Mutations in an antibody Fv against a DUF3108 domain-containing protein

The target is a DUF3108 domain-containing protein from the Bacteroidota/Chlorobiota group: MLKTIAIILSGFSLILAQQEEQHVWKVVNADNGTKFWYDASSVDTMKADRFNIWILETYQPPKQYEGIDGDVFRAKTLYTINLTTVKYGILKVRYYDLSNKEIFSFDYDKPMPPESIRFPYPITDDSILFYLIKELFGPKGEKLPKIN

The starting Fv, numbered sequentially along each chain, is: VH: EVQLQESGPSLVKPSQTLSLTCSVTGDSVSKRRWSWIRKFPGNKLEYMGYIRSSGTIYYHPSLKSRISITRDTSKNQYYLQLNSVTTEDTATYYCARGVGDYWGQGTSVTVSS VL: DIVLTQSPATLSVTPGDSVSLSCRASQSVEFFLHWYQQKSHESPRLLIKYIFKRESGIPSRFSGSGSGTDFTLSINSVETEDFGMYFCQQVIESPVTFGGGTKLEIK

In silico complex, binder last:
Amino acid sequence: MLKTIAIILSGFSLILAQQEEQHVWKVVNADNGTKFWYDASSVDTMKADRFNIWILETYQPPKQYEGIDGDVFRAKTLYTINLTTVKYGILKVRYYDLSNKEIFSFDYDKPMPPESIRFPYPITDDSILFYLIKELFGPKGEKLPKIN
Amino acid sequence: EVQLQESGPSLVKPSQTLSLTCSVTGDSVSKRRWSWIRKFPGNKLEYMGYIRSSGTIYYHPSLKSRISITRDTSKNQYYLQLNSVTTEDTATYYCARGVGDYWGQGTSVTVSS
Amino acid sequence: DIVLTQSPATLSVTPGDSVSLSCRASQSVEFFLHWYQQKSHESPRLLIKYIFKRESGIPSRFSGSGSGTDFTLSINSVETEDFGMYFCQQVIESPVTFGGGTKLEIK
Repeated sequence: MLKTIAIILSGFSLILAQQEEQHVWKVVNADNGTKFWYDASSVDTMKADRFNIWILETYQPPKQYEGIDGDVFRAKTLYTINLTTVKYGILKVRYYDLSNKEIFSFDYDKPMPPESIRFPYPITDDSILFYLIKELFGPKGEKLPKIN
Repeated sequence: EVQLQESGPSLVKPSQTLSLTCSVTGDSVSKRRWSWIRKFPGNKLEYMGYIRSSGTIYYHPSLKSRISITRDTSKNQYYLQLNSVTTEDTATYYCARGVGDYWGQGTSVTVSS
Repeated sequence: DIVLTQSPATLSVTPGDSVSLSCRASQSVEFFLHWYQQKSHESPRLLIKYIFKRESGIPSRFSGSGSGTDFTLSINSVETEDFGMYFCQQVIESPVTFGGGTKLEIK
């Protein structure tokens, strides 16, 4: 479901465009030199072995994809994570150019995939999600939150 | 509604230049990536090249020495020239937006003496 | 160049059958894979982009799946209008390449 926010107080016309999500970005500097940000505002709602989280990455040099017009300097991805199976899926992708203009937008969750195919990708020890899990749950993986 | 239409000769002799025009309605050739794609006998598709909104051009390496893609924004058209054709260039030629979200009808081109 | 290998080359079925068409990439294309249909006497039509997303107007009997190098187009309960050629396409890097196609034909 698209979030629609009335931006009336800013003096702009009411637009049925997808609302920009408000994020509280927190940096992760991984041991391998990888740097990314996660949305700390969604951390308070993680209560099980399954959660969704926005990740922000920057690219220097910018990435170029043949399917996308423009250079990608920043990427915002909504991941869906299954800690029990150690797998993930992608729900939303947003790419931005140097001027922070959105040049690509894609939603895999319209409609939401059935759970049997929602987490198709393994979390490997060289992925940003591996480092995200270390950041959120610490070096003592044995103390991960338990499902009741 | 975006529509693309190819026009040009259906028969070209070996060693001549194949020239095709794509006419676009419902969108602007100055704002997108506009491509030429061909389909050989036997259903093999080849992405020949494109022109970007910036005017920057890409050519498939195998065609680079003899292909030219240009545009005329005032006519809302873009063009393919393929020099020194051989019978191996016999194909159906398509213009397309981007990587293929809209395609023209295609024009069959035979290279034969 | 990234090579896309489609199998089978030809698939003969009766309307009502459910089928799966394979596309394998020589290296990872991430999610940058599209599917096209080309019926007799028509231009290619984009069916599914980015592995899973059906284009507007495409019937729900078409679905895509896969990841990285291994992709499938599924057609649940083939209809007579579905016969024709099906191509996969990678758009991660230049040159953009297509698979060799699968011909879906009536048995």

All structures and binding effects described here are computed predictions, and none has been measured.

The first design puts asparagine in place of VL Tyr50 and alanine in place of VL Ser94, and its predicted grip on the target tightens greatly. Asn50 still lies against target Phe104 and Phe106, while Ala94 stays against target Glu66 without the serine's hydrogen bond. VL Phe31 now reaches target Phe106 as VL Lys53 leaves it, VL Phe32 reaches target Phe104, and VL Val91 settles against target Glu66. Removing the bulky tyrosine may let the aromatic rings close up, though either mutation could be responsible. This becomes the parent sequence.

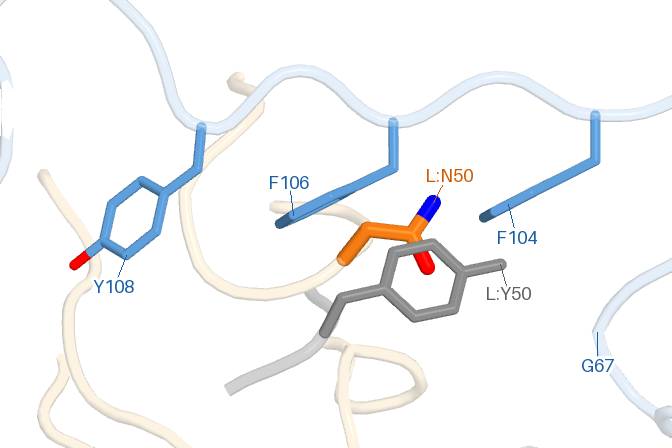
Asparagine in place of VL Tyr50 near target Phe104 and Phe106, with the old side chain gray, the new one orange and target residues blue. Only one of the repeated predictions is pictured each time, with dashes for its possible hydrogen bonds; the text goes by what most predictions agree on, which may be fewer bonds.

Should we put tyrosine in place of VL Phe32 and arginine in place of VL Glu93, recognition is predicted to deteriorate sharply. Phe32 nestles among target Tyr65, Ile68 and Phe104, where a hydroxyl might be costly to bury, whereas Glu93 only grazes target Glu66. The mutant cannot be placed reliably on the target, so this remains conjecture, and the parent sequence stands.

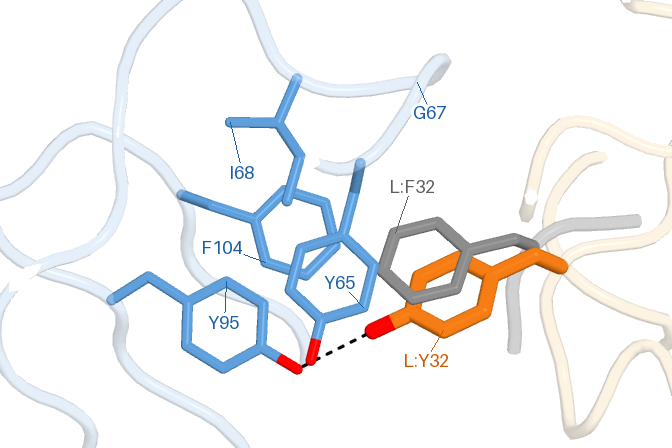
Tyrosine in place of VL Phe32, with target Tyr65, Ile68 and Phe104.

With glutamate in place of VH Arg52 and threonine in place of VL Val91, the Fv is expected to bind far less tightly. Arg52 only brushes the target, but its replacement brings a negative charge close to target Asp69. Thr91 keeps the backbone hydrogen bonds to target Glu66 and Gly67 yet loses the valine's packing against Gly67. Repulsion and poorer packing may both contribute, and neither mutation is kept.

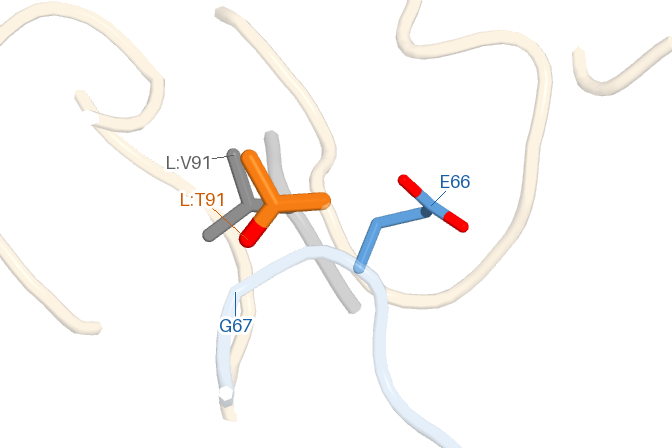
Threonine in place of VL Val91, with target Glu66 and Gly67.

Relative to the parent sequence, threonine in place of VH Arg33 and glutamate in place of VL Ala94 make the modelled interaction much weaker. Arg33 holds target Glu66 by a salt bridge and a hydrogen bond to its backbone, and Ala94 rests against the same residue. No trustworthy complex emerges, but removing a positive partner while adding an acid beside that glutamate is plausibly unfavorable on both counts. Both are dropped.

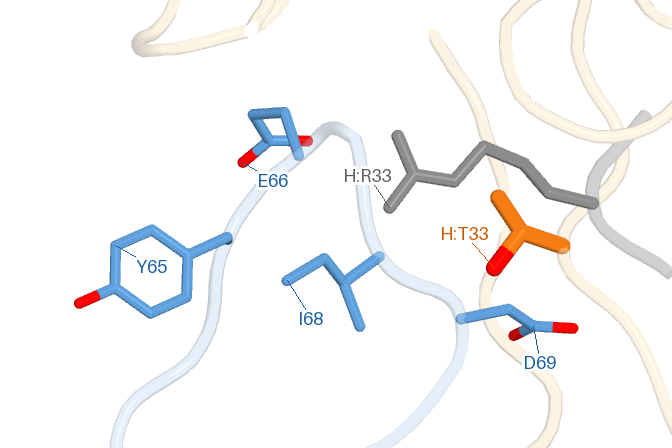
Threonine in place of VH Arg33, with target Glu66 and Asp69.

The next design has leucine in place of VL Ile51, and its predicted grip loosens. The isoleucine, in CDR-L2, skims target Phe106, while the leucine makes no lasting contact. So marginal a difference hardly explains the result. Isoleucine stays.

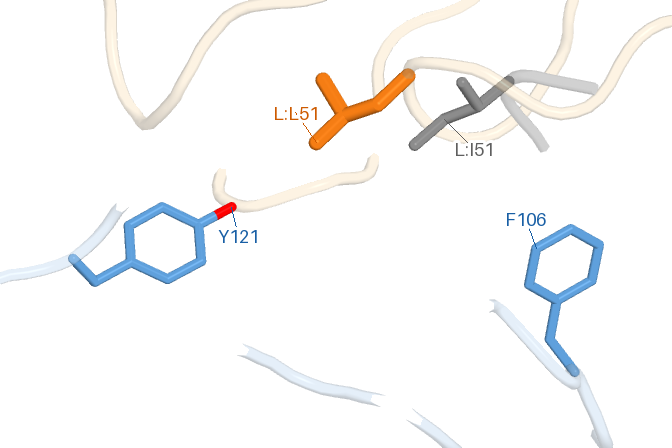
Leucine in place of VL Ile51, with target Phe106 and Tyr121.

If leucine goes in place of VH Ile57, computed recognition continues essentially unaltered. Neither side chain engages the target steadily from this CDR-H2 position, which probably accounts for the indifference. The parent sequence is retained.

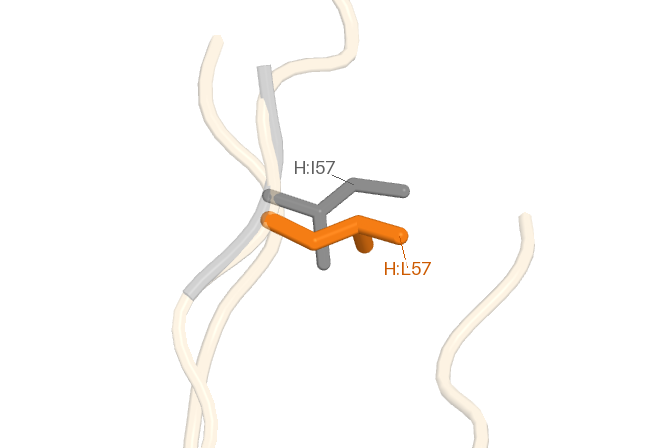
Leucine in place of VH Ile57, with no target residue close enough to draw.

Following introduction of leucine in place of VL Glu30, the Fv is predicted to bind more tightly. The CDR-L1 glutamate makes only glancing contact with target Tyr65, Tyr95 and Tyr121. Leucine leans on Tyr121, and VL Ser67 gains a hydrogen bond to the backbone of target Ile117. A nonpolar side chain seems to suit these aromatic surroundings better than a carboxylate, and Leu30 joins the parent sequence.

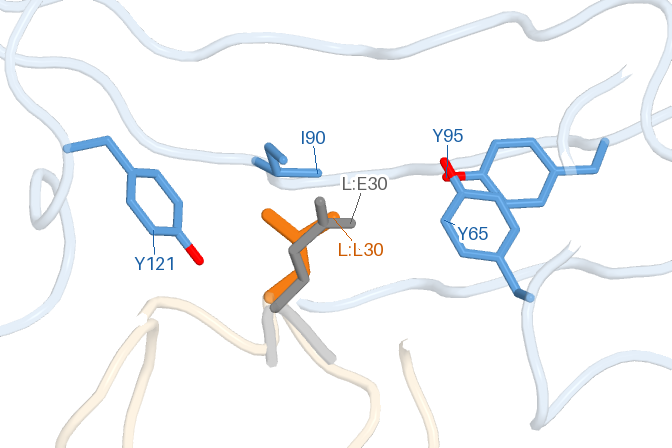
Leucine in place of VL Glu30, with target Tyr65, Tyr95 and Tyr121.

Against that parent sequence, leucine in place of VL Phe52 and isoleucine in place of VL Val96 make the computed interaction stronger. Each keeps its predecessor's partners, target Phe106 and Tyr108 for Leu52 and target Glu66 for Ile96. The gain in contacts lies elsewhere, as VH Arg33 and VH Arg52 form salt bridges with target Asp69. The Fv may seat a little differently, though we cannot say which mutation causes it. Both are carried forward.

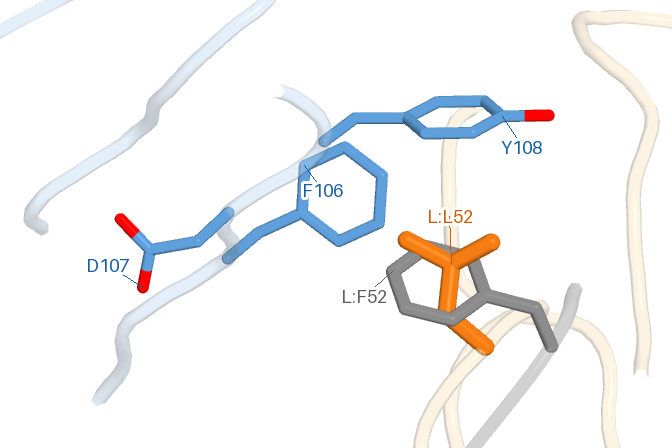
Leucine in place of VL Phe52, with target Phe106 and Tyr108.

The Fv is next given tyrosine in place of VL Leu52 and histidine in place of VL Val91, and its predicted grip loosens greatly. Leu52 lies on target Phe106 and Tyr108, and Val91 pairs its backbone with target Glu66 and Gly67. An imidazole may crowd that close approach, but there is no dependable model of the mutant complex and the tyrosine could also be at fault. Neither is adopted.

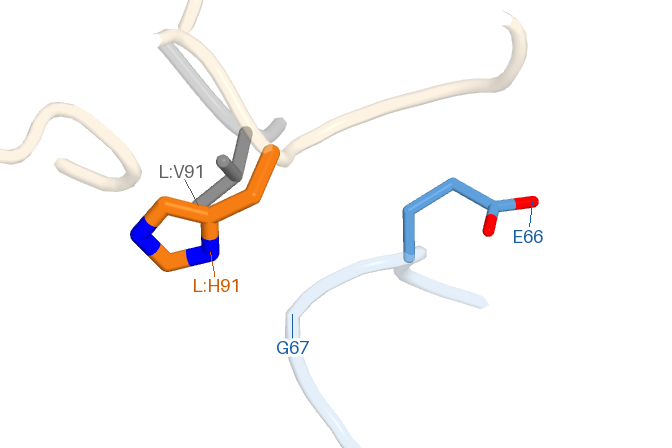
Histidine in place of VL Val91, with target Glu66 and Gly67.

Should leucine go in place of both VL Phe32 and VL Ile51, predicted recognition remains about the same. Leu32 keeps target Tyr65, Ile68 and Phe104 but gives up Gly67, and VH Tyr50 loses its packing against target Glu66. Ile51 by now rests on target Phe106, and Leu51 extends that contact to Tyr108. Since Leu51 alone is unfavorable in the earlier background, either its setting has changed or the mutations offset each other. The parent sequence stays.

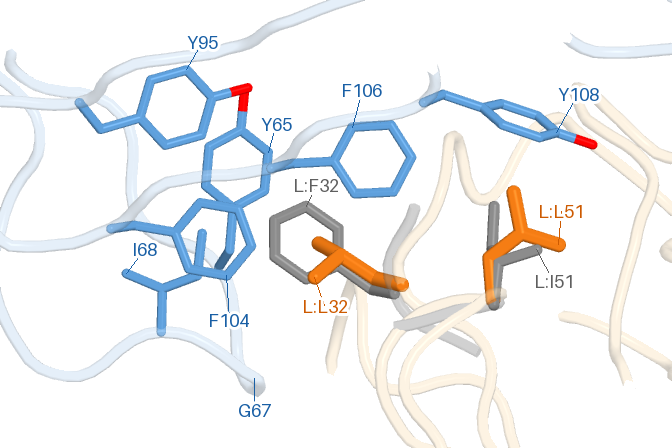
Leucine in place of VL Phe32 and VL Ile51, with target Tyr65, Ile68, Phe104, Phe106 and Tyr108.

With tyrosine in place of VH Arg33 and histidine in place of VL Ile96, the Fv is expected to bind less tightly. Tyr33 preserves the hydrogen bond to the backbone of target Glu66 but forfeits the salt bridges to Glu66 and Asp69. His96 stays against target Glu66 and adds a hydrogen bond, apparently too little to make up for the missing charge. Both are set aside.

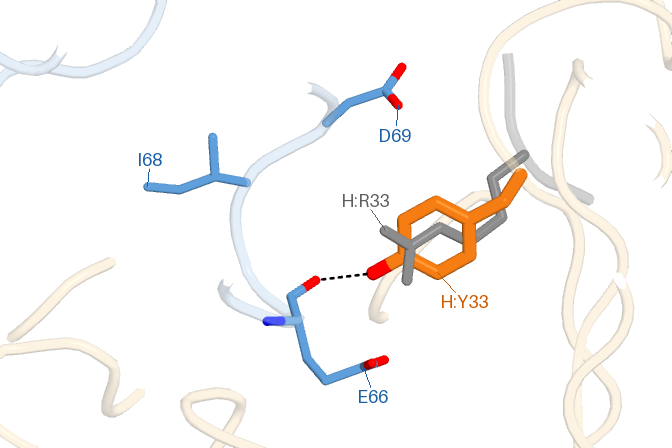
Tyrosine in place of VH Arg33, with target Glu66, Ile68 and Asp69.

Compared with the parent sequence, glutamate in place of VL Leu30 and phenylalanine in place of VL Leu52 make the modelled interaction far weaker. Both restore starting residues. Position 30 loses what is by now a faint contact with target Tyr121, and Phe52 keeps target Tyr108 but not Phe106. Although VL Lys53 regains target Phe106, VL Phe31 comes away from target Phe104 and Phe106, and VH Tyr50 no longer presses on target Glu66. The leucines together appear to help the aromatic cluster fit, and they remain.

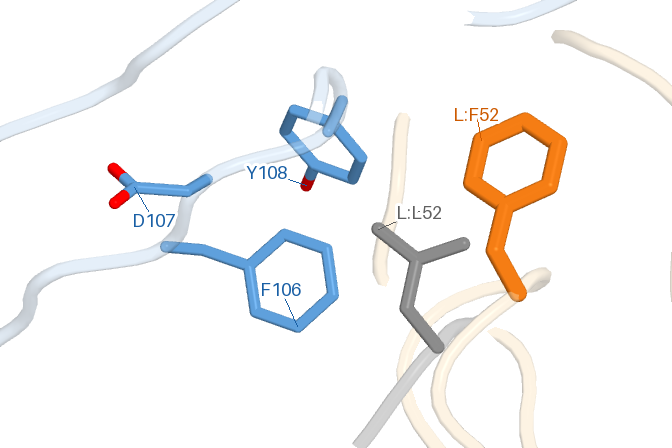
Phenylalanine in place of VL Leu52, with target Phe106 and Tyr108.

Another design has proline in place of VL Ala94, and its predicted grip stays much as it is. Both residues sit against target Glu66, suggesting that a compact nonpolar side chain suffices at this point in CDR-L3. Alanine is retained.

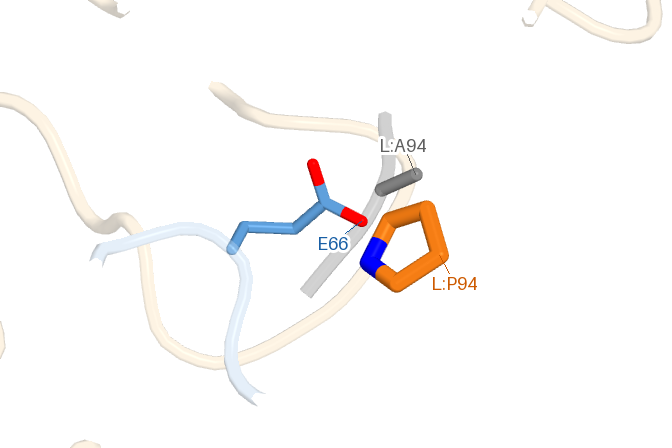
Proline in place of VL Ala94, with target Glu66.

If we put valine in place of VL Phe32 and histidine in place of VL Ile92, computed recognition deteriorates sharply. Val32 touches only target Gly67, losing Tyr65, Ile68 and Phe104. His92 still meets target Tyr65 but lacks the isoleucine's backbone hydrogen bond to target Glu66. Valine is probably too short for its site, though the disturbed backbone pairing may matter as much. Neither is kept.

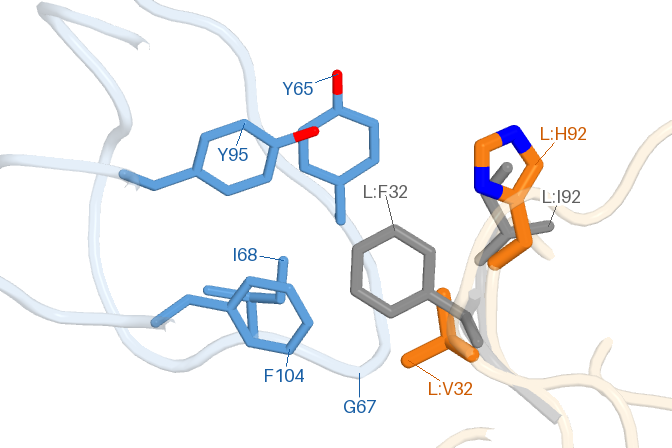
Valine in place of VL Phe32 and histidine in place of VL Ile92, with target Tyr65, Gly67, Ile68 and Phe104.

The best design overall carries VL Leu30, Asn50, Leu52, Ala94 and Ile96 with an unchanged VH. Its interface is modelled confidently, and it is predicted to bind far better than the starting Fv. Its sequence is: VH: EVQLQESGPSLVKPSQTLSLTCSVTGDSVSKRRWSWIRKFPGNKLEYMGYIRSSGTIYYHPSLKSRISITRDTSKNQYYLQLNSVTTEDTATYYCARGVGDYWGQGTSVTVSS VL: DIVLTQSPATLSVTPGDSVSLSCRASQSVLFFLHWYQQKSHESPRLLIKNILKRESGIPSRFSGSGSGTDFTLSINSVETEDFGMYFCQQVIEAPITFGGGTKLEIK

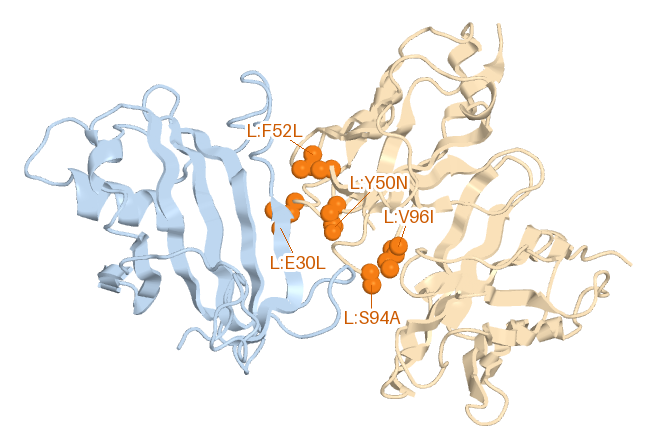
The final complex, with the target pale blue, the Fv pale orange and side chains that differ from the start as orange spheres.

The predictions favor a binder that serves both an acidic loop and an aromatic patch on this target. At the loop, target Glu66 and Asp69 are met by positive charge from VH Arg33 and Arg52, with VH Tyr50 hydrogen bonding to the glutamate. VL Val91 and Ile92 pair with the loop's backbone, while alanine or proline at VL 94 and isoleucine at VL 96 supply nonpolar packing.

Around target Tyr65, Phe104, Phe106 and Tyr108, the predictions favor well-fitted hydrophobic residues: VL Phe31, phenylalanine or perhaps leucine at VL 32, and VL Ile51 and Leu52, alongside the modest bulk of VL Asn50. Leucine is preferred to glutamate at VL 30, near target Tyr121. They argue against acids facing the loop, losing the VH arginines, polar or bulky residues at VL 91, and valine or tyrosine at VL 32, although each of those warnings rests on mutations made in pairs.